Researcher: How does a small helical binder fit a site where charged side chains lie alongside aromatic rings? The target is a NUDIX hydrolase from Bacillales.

Target sequence: MSHNLASGIVIVENEKILLVKDKHGWTLPKGSIEKGESFKETALREGNEETGFDFLIDGVAFITEYKTREYGQYLQVYYSGNILSKTNNIDPDDVIEIKFVPIIEVREYIKFRAWIIPLEYWLEQKKLRYHSFDLDVEGFEI

Starting minibinder: STPDAAEKKEKRAAMAEVIVEVFNKKLTDAQKEELRKIAAASKTKLEFDDGAEKYLKDIGLGNLAKPLKFILFHVF

The predicted pose of the binder on its target:
């Protein structure tokens, strides 16, 4: 079984972080890699599709790899960056809501261990780190 | 600009292939093909999400709804 590949973006402005909501909950802007895309291209495309913003990437915030016996294996790269412009390209078919959330409240929105632990590490340290999780052993949520 | 219909159809087909691969040992070939048909008929991620869930429940595999949601939420 191959890893499911996705990437996304961490945008912090004025002590708030950009999150998106779909049917199942809140996430960072992110999506599945498509044929011929790099992780970076995926993050920019999915970020634009889900929020309507174009972004300027300035680095990698974190890499998270996680495995589950029942739900598969995952490798995801999350970039850091800034909003470059608003293009008015919102895809309402995929996203119900976008929101800038105070960073001190991010745990109220994102409970998934393999996202929240790497994200909070980066928010505090501003350093790239690879994280690896066995969710059957460590638990799915904080 | 909004992705055109061909890009969205390709995206849904990719979603179905991920689901079929993860559920490979839990679905018959006919059931896998039906999920592919549901993806092909879906215009949005939400339509596929709802349609796939309904199909699984209708055929007595409602126990797969939670894993389905997990995959769709975490990748797509």

Modeller: It has to pair charges and cover rings without stranding polar groups away from water. All structures and binding effects here are computed, not measured. Each step edits the binder and is compared with the reference, the best design so far.

Researcher: Val75, in helix 4, touches target Ser32 and Tyr74. After Val75→Ile, is binding more or less avid?

Modeller: More avid, the prediction says, so this becomes the reference. Ile75 keeps a backbone hydrogen bond to target Ser32 and rests against Asn4 and Tyr74. Its extra carbon probably fills the space better.

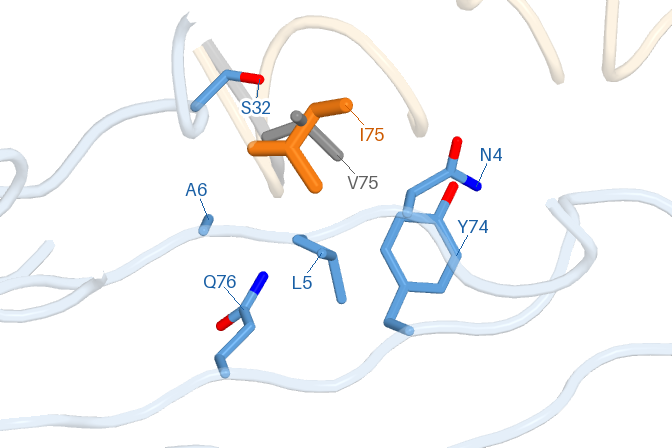
Val75→Ile near target Asn4, Ser32 and Tyr74, with the old side chain gray, the new orange and target residues blue. In every panel, a dashed line is a polar contact in that particular model; the description keeps to bonds found in a majority of the models.

Researcher: Phe73 lies against target Asp22, His24, Gly25, Thr27 and Trp115. Is binding worse or better with Phe73→Leu?

Modeller: Predicted to be far worse, so the edit is dropped. No reliable bound arrangement emerges, leaving only an inference that this pocket prefers a flat ring.

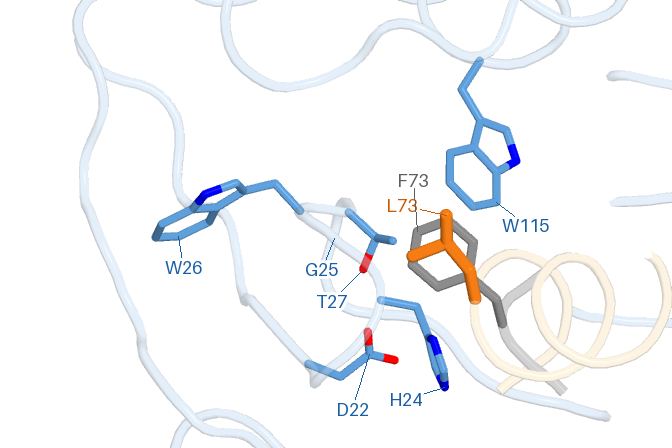
Phe73→Leu near target Asp22, His24 and Trp115.

Researcher: Lys66 grazes target Tyr71, while Ile75 meets target Asn4 and Tyr74. Does Lys66→Ile with Ile75→Ser reduce affinity?

Modeller: Yes, predicted affinity falls, and the reference stays. The binder cannot be placed with confidence. Small, polar serine may forfeit isoleucine's packing, but either edit could be responsible.

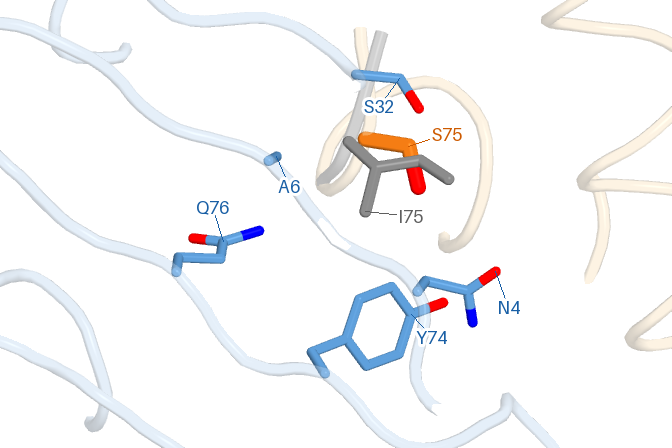
Ile75→Ser near target Asn4, Ser32 and Tyr74.

Researcher: Leu46, in helix 3, touches target Lys23, and Phe73 occupies the pocket by target Asp22. Up, down or flat for Leu46→Asn with Phe73→His?

Modeller: Sharply up in the prediction, and both carry forward. Asn46 still touches target Lys23, while His73 hydrogen-bonds to target Asp22. Binder Val22 also gains contact with target Tyr71 and Gly72. Histidine plausibly suits the pocket by offering the carboxylate a donor on a flat ring, though the edits' contributions cannot be separated.

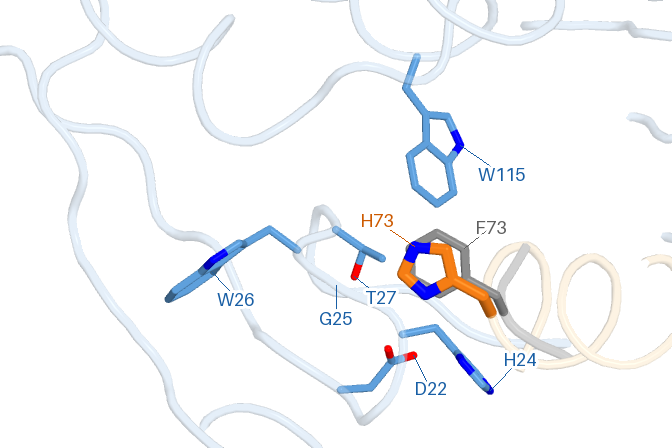
Phe73→His near target Asp22, His24 and Gly25.

Researcher: Glu7, in helix 1, just reaches target Glu34, and Leu72 has no lasting target contact. Does binding survive Glu7→Arg with Leu72→Phe intact?

Modeller: Yes, and it is predicted to improve, so both join the reference. Arg7 forms salt bridges with target Glu34 and Glu49, despite nearby Arg45, and binder Lys11 trades target Glu49 for Glu34. Phe72 only brushes target His24. A positive charge likely suits this acidic patch, but neither edit is tested alone.

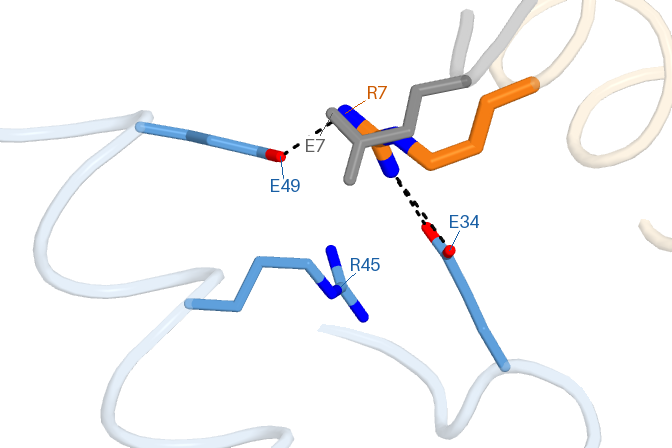
Glu7→Arg near target Glu34, Arg45 and Glu49.

Researcher: Loop residue Thr44 hydrogen-bonds to target Asp93, and Lys66 now leans on target Ile142. Is binding better after Thr44→Tyr with Lys66→Phe, or not?

Modeller: No, it is modelled as worse, and neither is kept. Tyr44 contacts target Asp91 and Asp93 without that hydrogen bond, while Phe66 meets target Tyr71 instead of Ile142. The lost contacts may outweigh what the rings add.

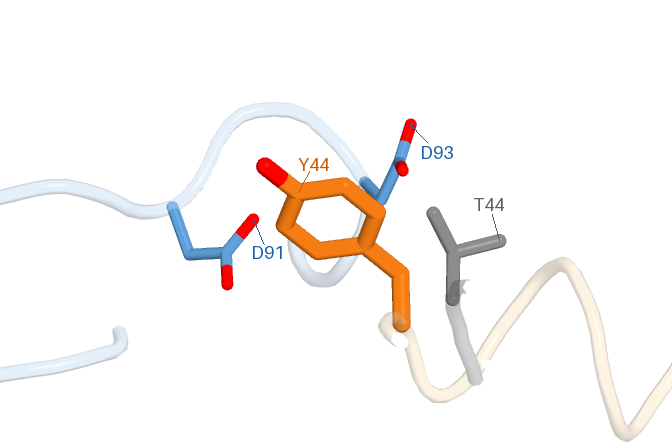
Thr44→Tyr near target Asp91 and Asp93.

Researcher: Ile71, in helix 4, skims target Tyr71 and Tyr74. Does the binder hold more or less avidly after Ile71→Leu?

Modeller: More avidly, by prediction, making this the reference. Leu71 settles against target Tyr74, and binder Phe23 and Lys26 reach target Tyr71. Moving the side chain's branch outward may let the helix seat better.

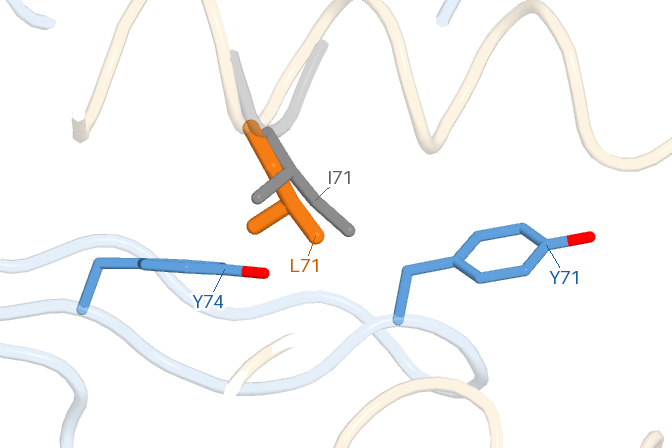
Ile71→Leu near target Tyr71 and Tyr74.

Researcher: Lys66 still rests on target Ile142. Is binding worse or better with Lys66→Leu?

Modeller: Neither; computed binding is about the same, and lysine stays. Leu66 hardly reaches target Ile142, suggesting that neither this contact nor the charge matters much.

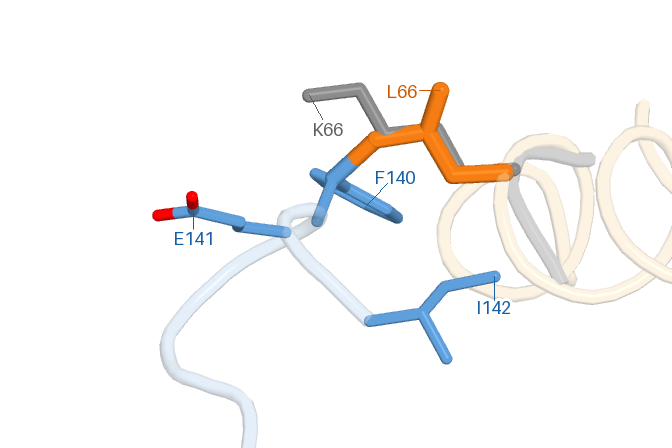
Lys66→Leu near target Phe140, Glu141 and Ile142.

Researcher: Lys45, in helix 3, makes only glancing contact with target Asp94. Does Lys45→Tyr reduce affinity?

Modeller: Yes, expected affinity drops, so the reference stands. Tyr45 lies against target Asp94, but binder Phe23 and Lys26 lose target Tyr71, and binder Pro67 loses target Ile142. Removing a positive charge beside an acidic loop may cost something, as may the shifted seating.

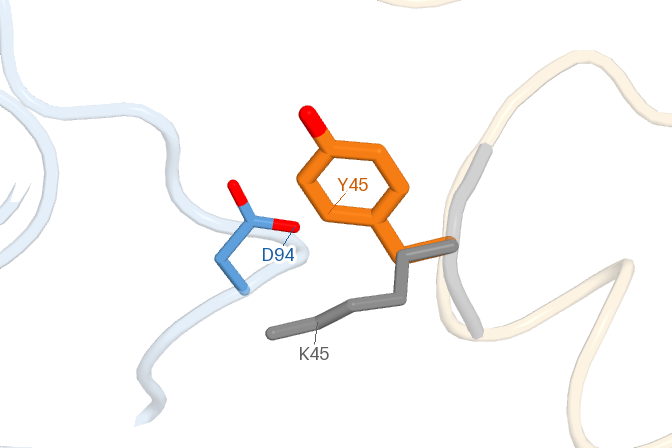
Lys45→Tyr near target Asp94.

Researcher: Phe70, in helix 4, nestles among target Tyr66, Tyr74, Phe112, Leu135, Phe140 and Ile142. Does Phe70→Ile send binding up, down or leave it flat?

Modeller: Down, as modelled, so phenylalanine stays. Of those target partners, Ile70 keeps only Phe140. A smaller, branched side chain apparently cannot span this largely aromatic pocket.

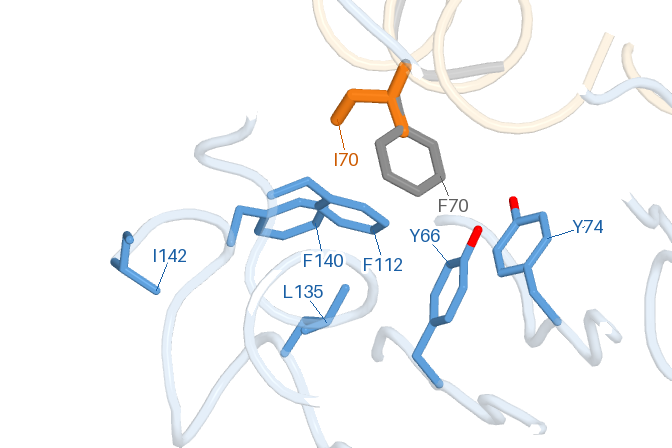
Phe70→Ile near target Tyr66, Tyr74, Phe112 and Phe140.

Researcher: Lys11, in helix 1, pairs with target Glu34 and Glu46 and hydrogen-bonds to the backbone of target Ser32. Does binding survive Lys11→Arg intact?

Modeller: Yes, it is predicted to be about unchanged, and the reference keeps lysine. Arg11 bridges target Glu34 and Glu49, while binder Arg7 loses its bridge to the latter. The retained charge seems simply to redistribute the pairings.

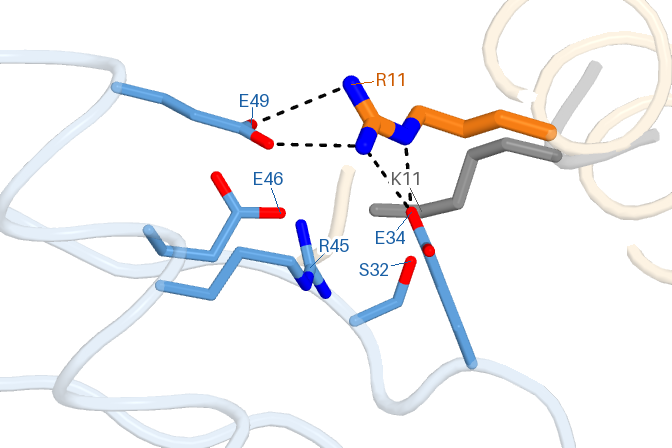
Lys11→Arg near target Glu34, Glu46 and Glu49.

Researcher: Asp49, in helix 3, touches target Lys23 and hydrogen-bonds to His24. Terminal Phe76 brushes target Lys30, Gly31 and Ser32. Is binding better after Asp49→Glu with Phe76→Leu?

Modeller: No, the prediction is worse, and both are dropped. Glu49 keeps the hydrogen bond and adds a salt bridge to target Lys23, while Leu76 remains peripheral. These contacts don't explain the decline.

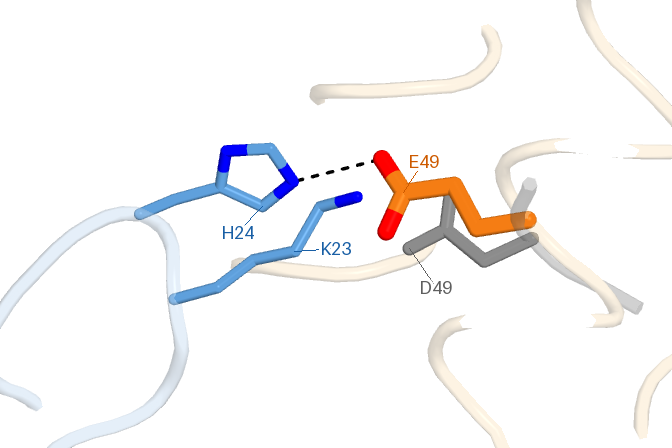
Asp49→Glu near target Lys23 and His24.

Researcher: Val22, in helix 1, touches target Tyr71, and His73 hydrogen-bonds to target Asp22. After Val22→His with His73→Leu, is binding more or less avid?

Modeller: Less avid, by prediction, so the reference holds. His22 hydrogen-bonds to target Asn4, but Leu73 loses target Asp22, Trp26 and Thr27. That fits the earlier leucine result and a preference for a ring, although His22 may contribute.

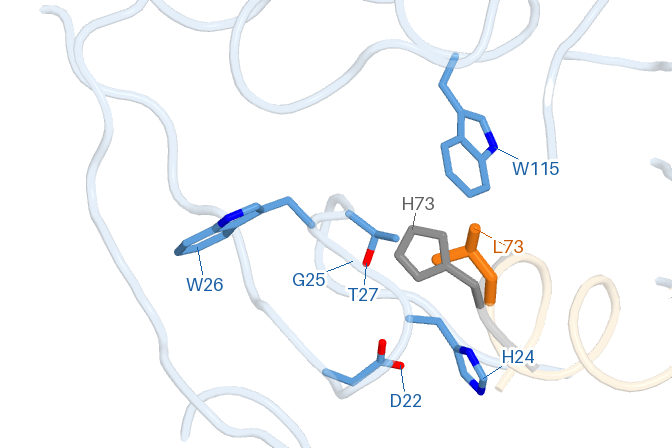
His73→Leu near target Asp22, Trp26 and Thr27.

Researcher: Lys11 bridges target Glu34 and Glu46, and Phe76 sits loosely by target Lys30. Is binding worse or better with Lys11→His and Phe76→His?

Modeller: Far worse in the prediction; neither carries forward. His76 hydrogen-bonds to target Lys30 and Glu50, but His11 merely touches target Glu34. Histidine is mostly neutral, so the lost salt bridges are a likely cause, though the paired edit leaves that uncertain.

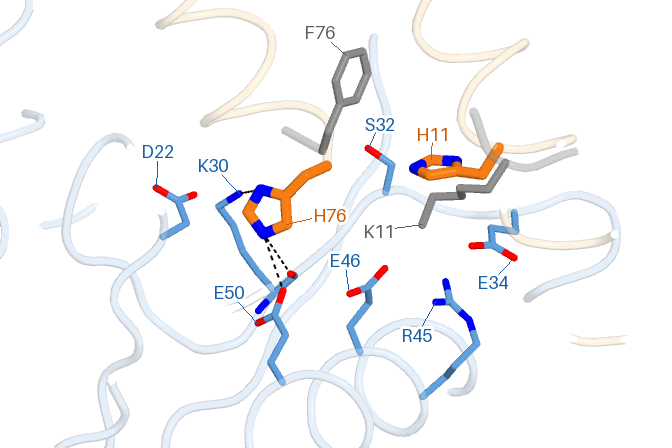
Lys11→His and Phe76→His near target Lys30, Glu34, Glu46 and Glu50.

Researcher: Val22 rests on target Tyr71, and Phe70 fills the aromatic pocket. Does Val22→Leu with Phe70→Val reduce affinity?

Modeller: Yes, computed affinity decreases, and both are set aside. Leu22 contacts target Met1 and Tyr71, while Val70 gives up the pocket contacts for target Tyr71. As with isoleucine, losing the ring probably hurts, but Leu22 may share the blame.

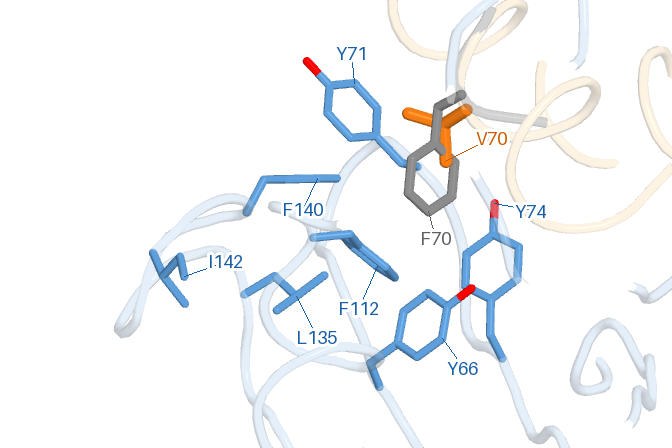
Phe70→Val near target Tyr71, Tyr74, Phe112 and Phe140.

Researcher: His74, in helix 4, lies against target Phe112 and Trp115, its backbone hydrogen-bonded to target Gln76. Up, down or flat for His74→Phe?

Modeller: Essentially flat, as predicted, so histidine stays. Phe74 keeps those contacts and adds target Ile142. Either ring seems adequate here.

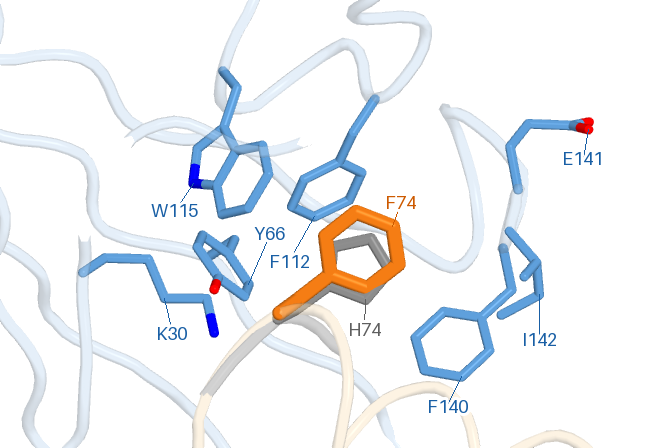
His74→Phe near target Phe112, Trp115 and Ile142.

Researcher: Which design ranks best overall?

Modeller: The one carrying Glu7→Arg, Leu46→Asn, Ile71→Leu, Leu72→Phe, Phe73→His and Val75→Ile. Its predicted binding is far better than the start's, with a confidently modelled interface.

Its sequence: STPDAARKKEKRAAMAEVIVEVFNKKLTDAQKEELRKIAAASKTKNEFDDGAEKYLKDIGLGNLAKPLKFLFHHIF

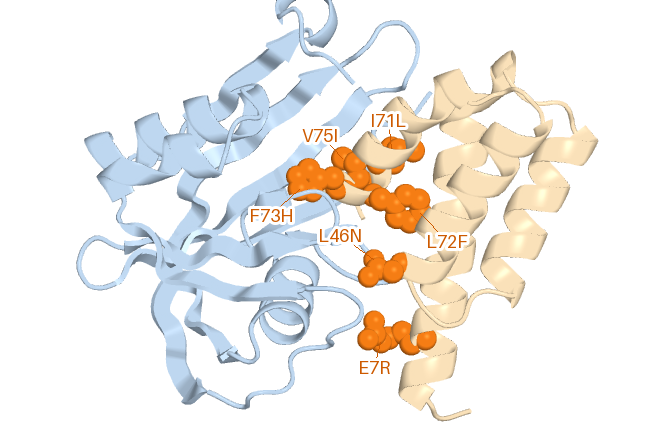
The whole final complex, with the target pale blue, the binder pale orange and side chains that differ from the start as orange spheres.

Researcher: What does this target want from a binder?

Modeller: The predictions favor an interface built around binder helix 4: a large aromatic ring at 70, leucine at 71 and isoleucine at 75. At 73 they favor a ring, probably best a histidine that can hydrogen-bond to target Asp22, though that gain comes together with Asn46. Position 74 accepts histidine or phenylalanine, and 66 lysine or leucine. On helix 1, they favor positive charges at 7 and 11, facing the target's glutamates.

They argue against smaller aliphatic residues at 70, leucine at 73 and tyrosine at 45. With less certainty, because the edits come in pairs, they also disfavor serine at 75, histidine at 11 and tyrosine at 44. An added contact alone does not ensure better predicted binding, so check what each edit gives up elsewhere.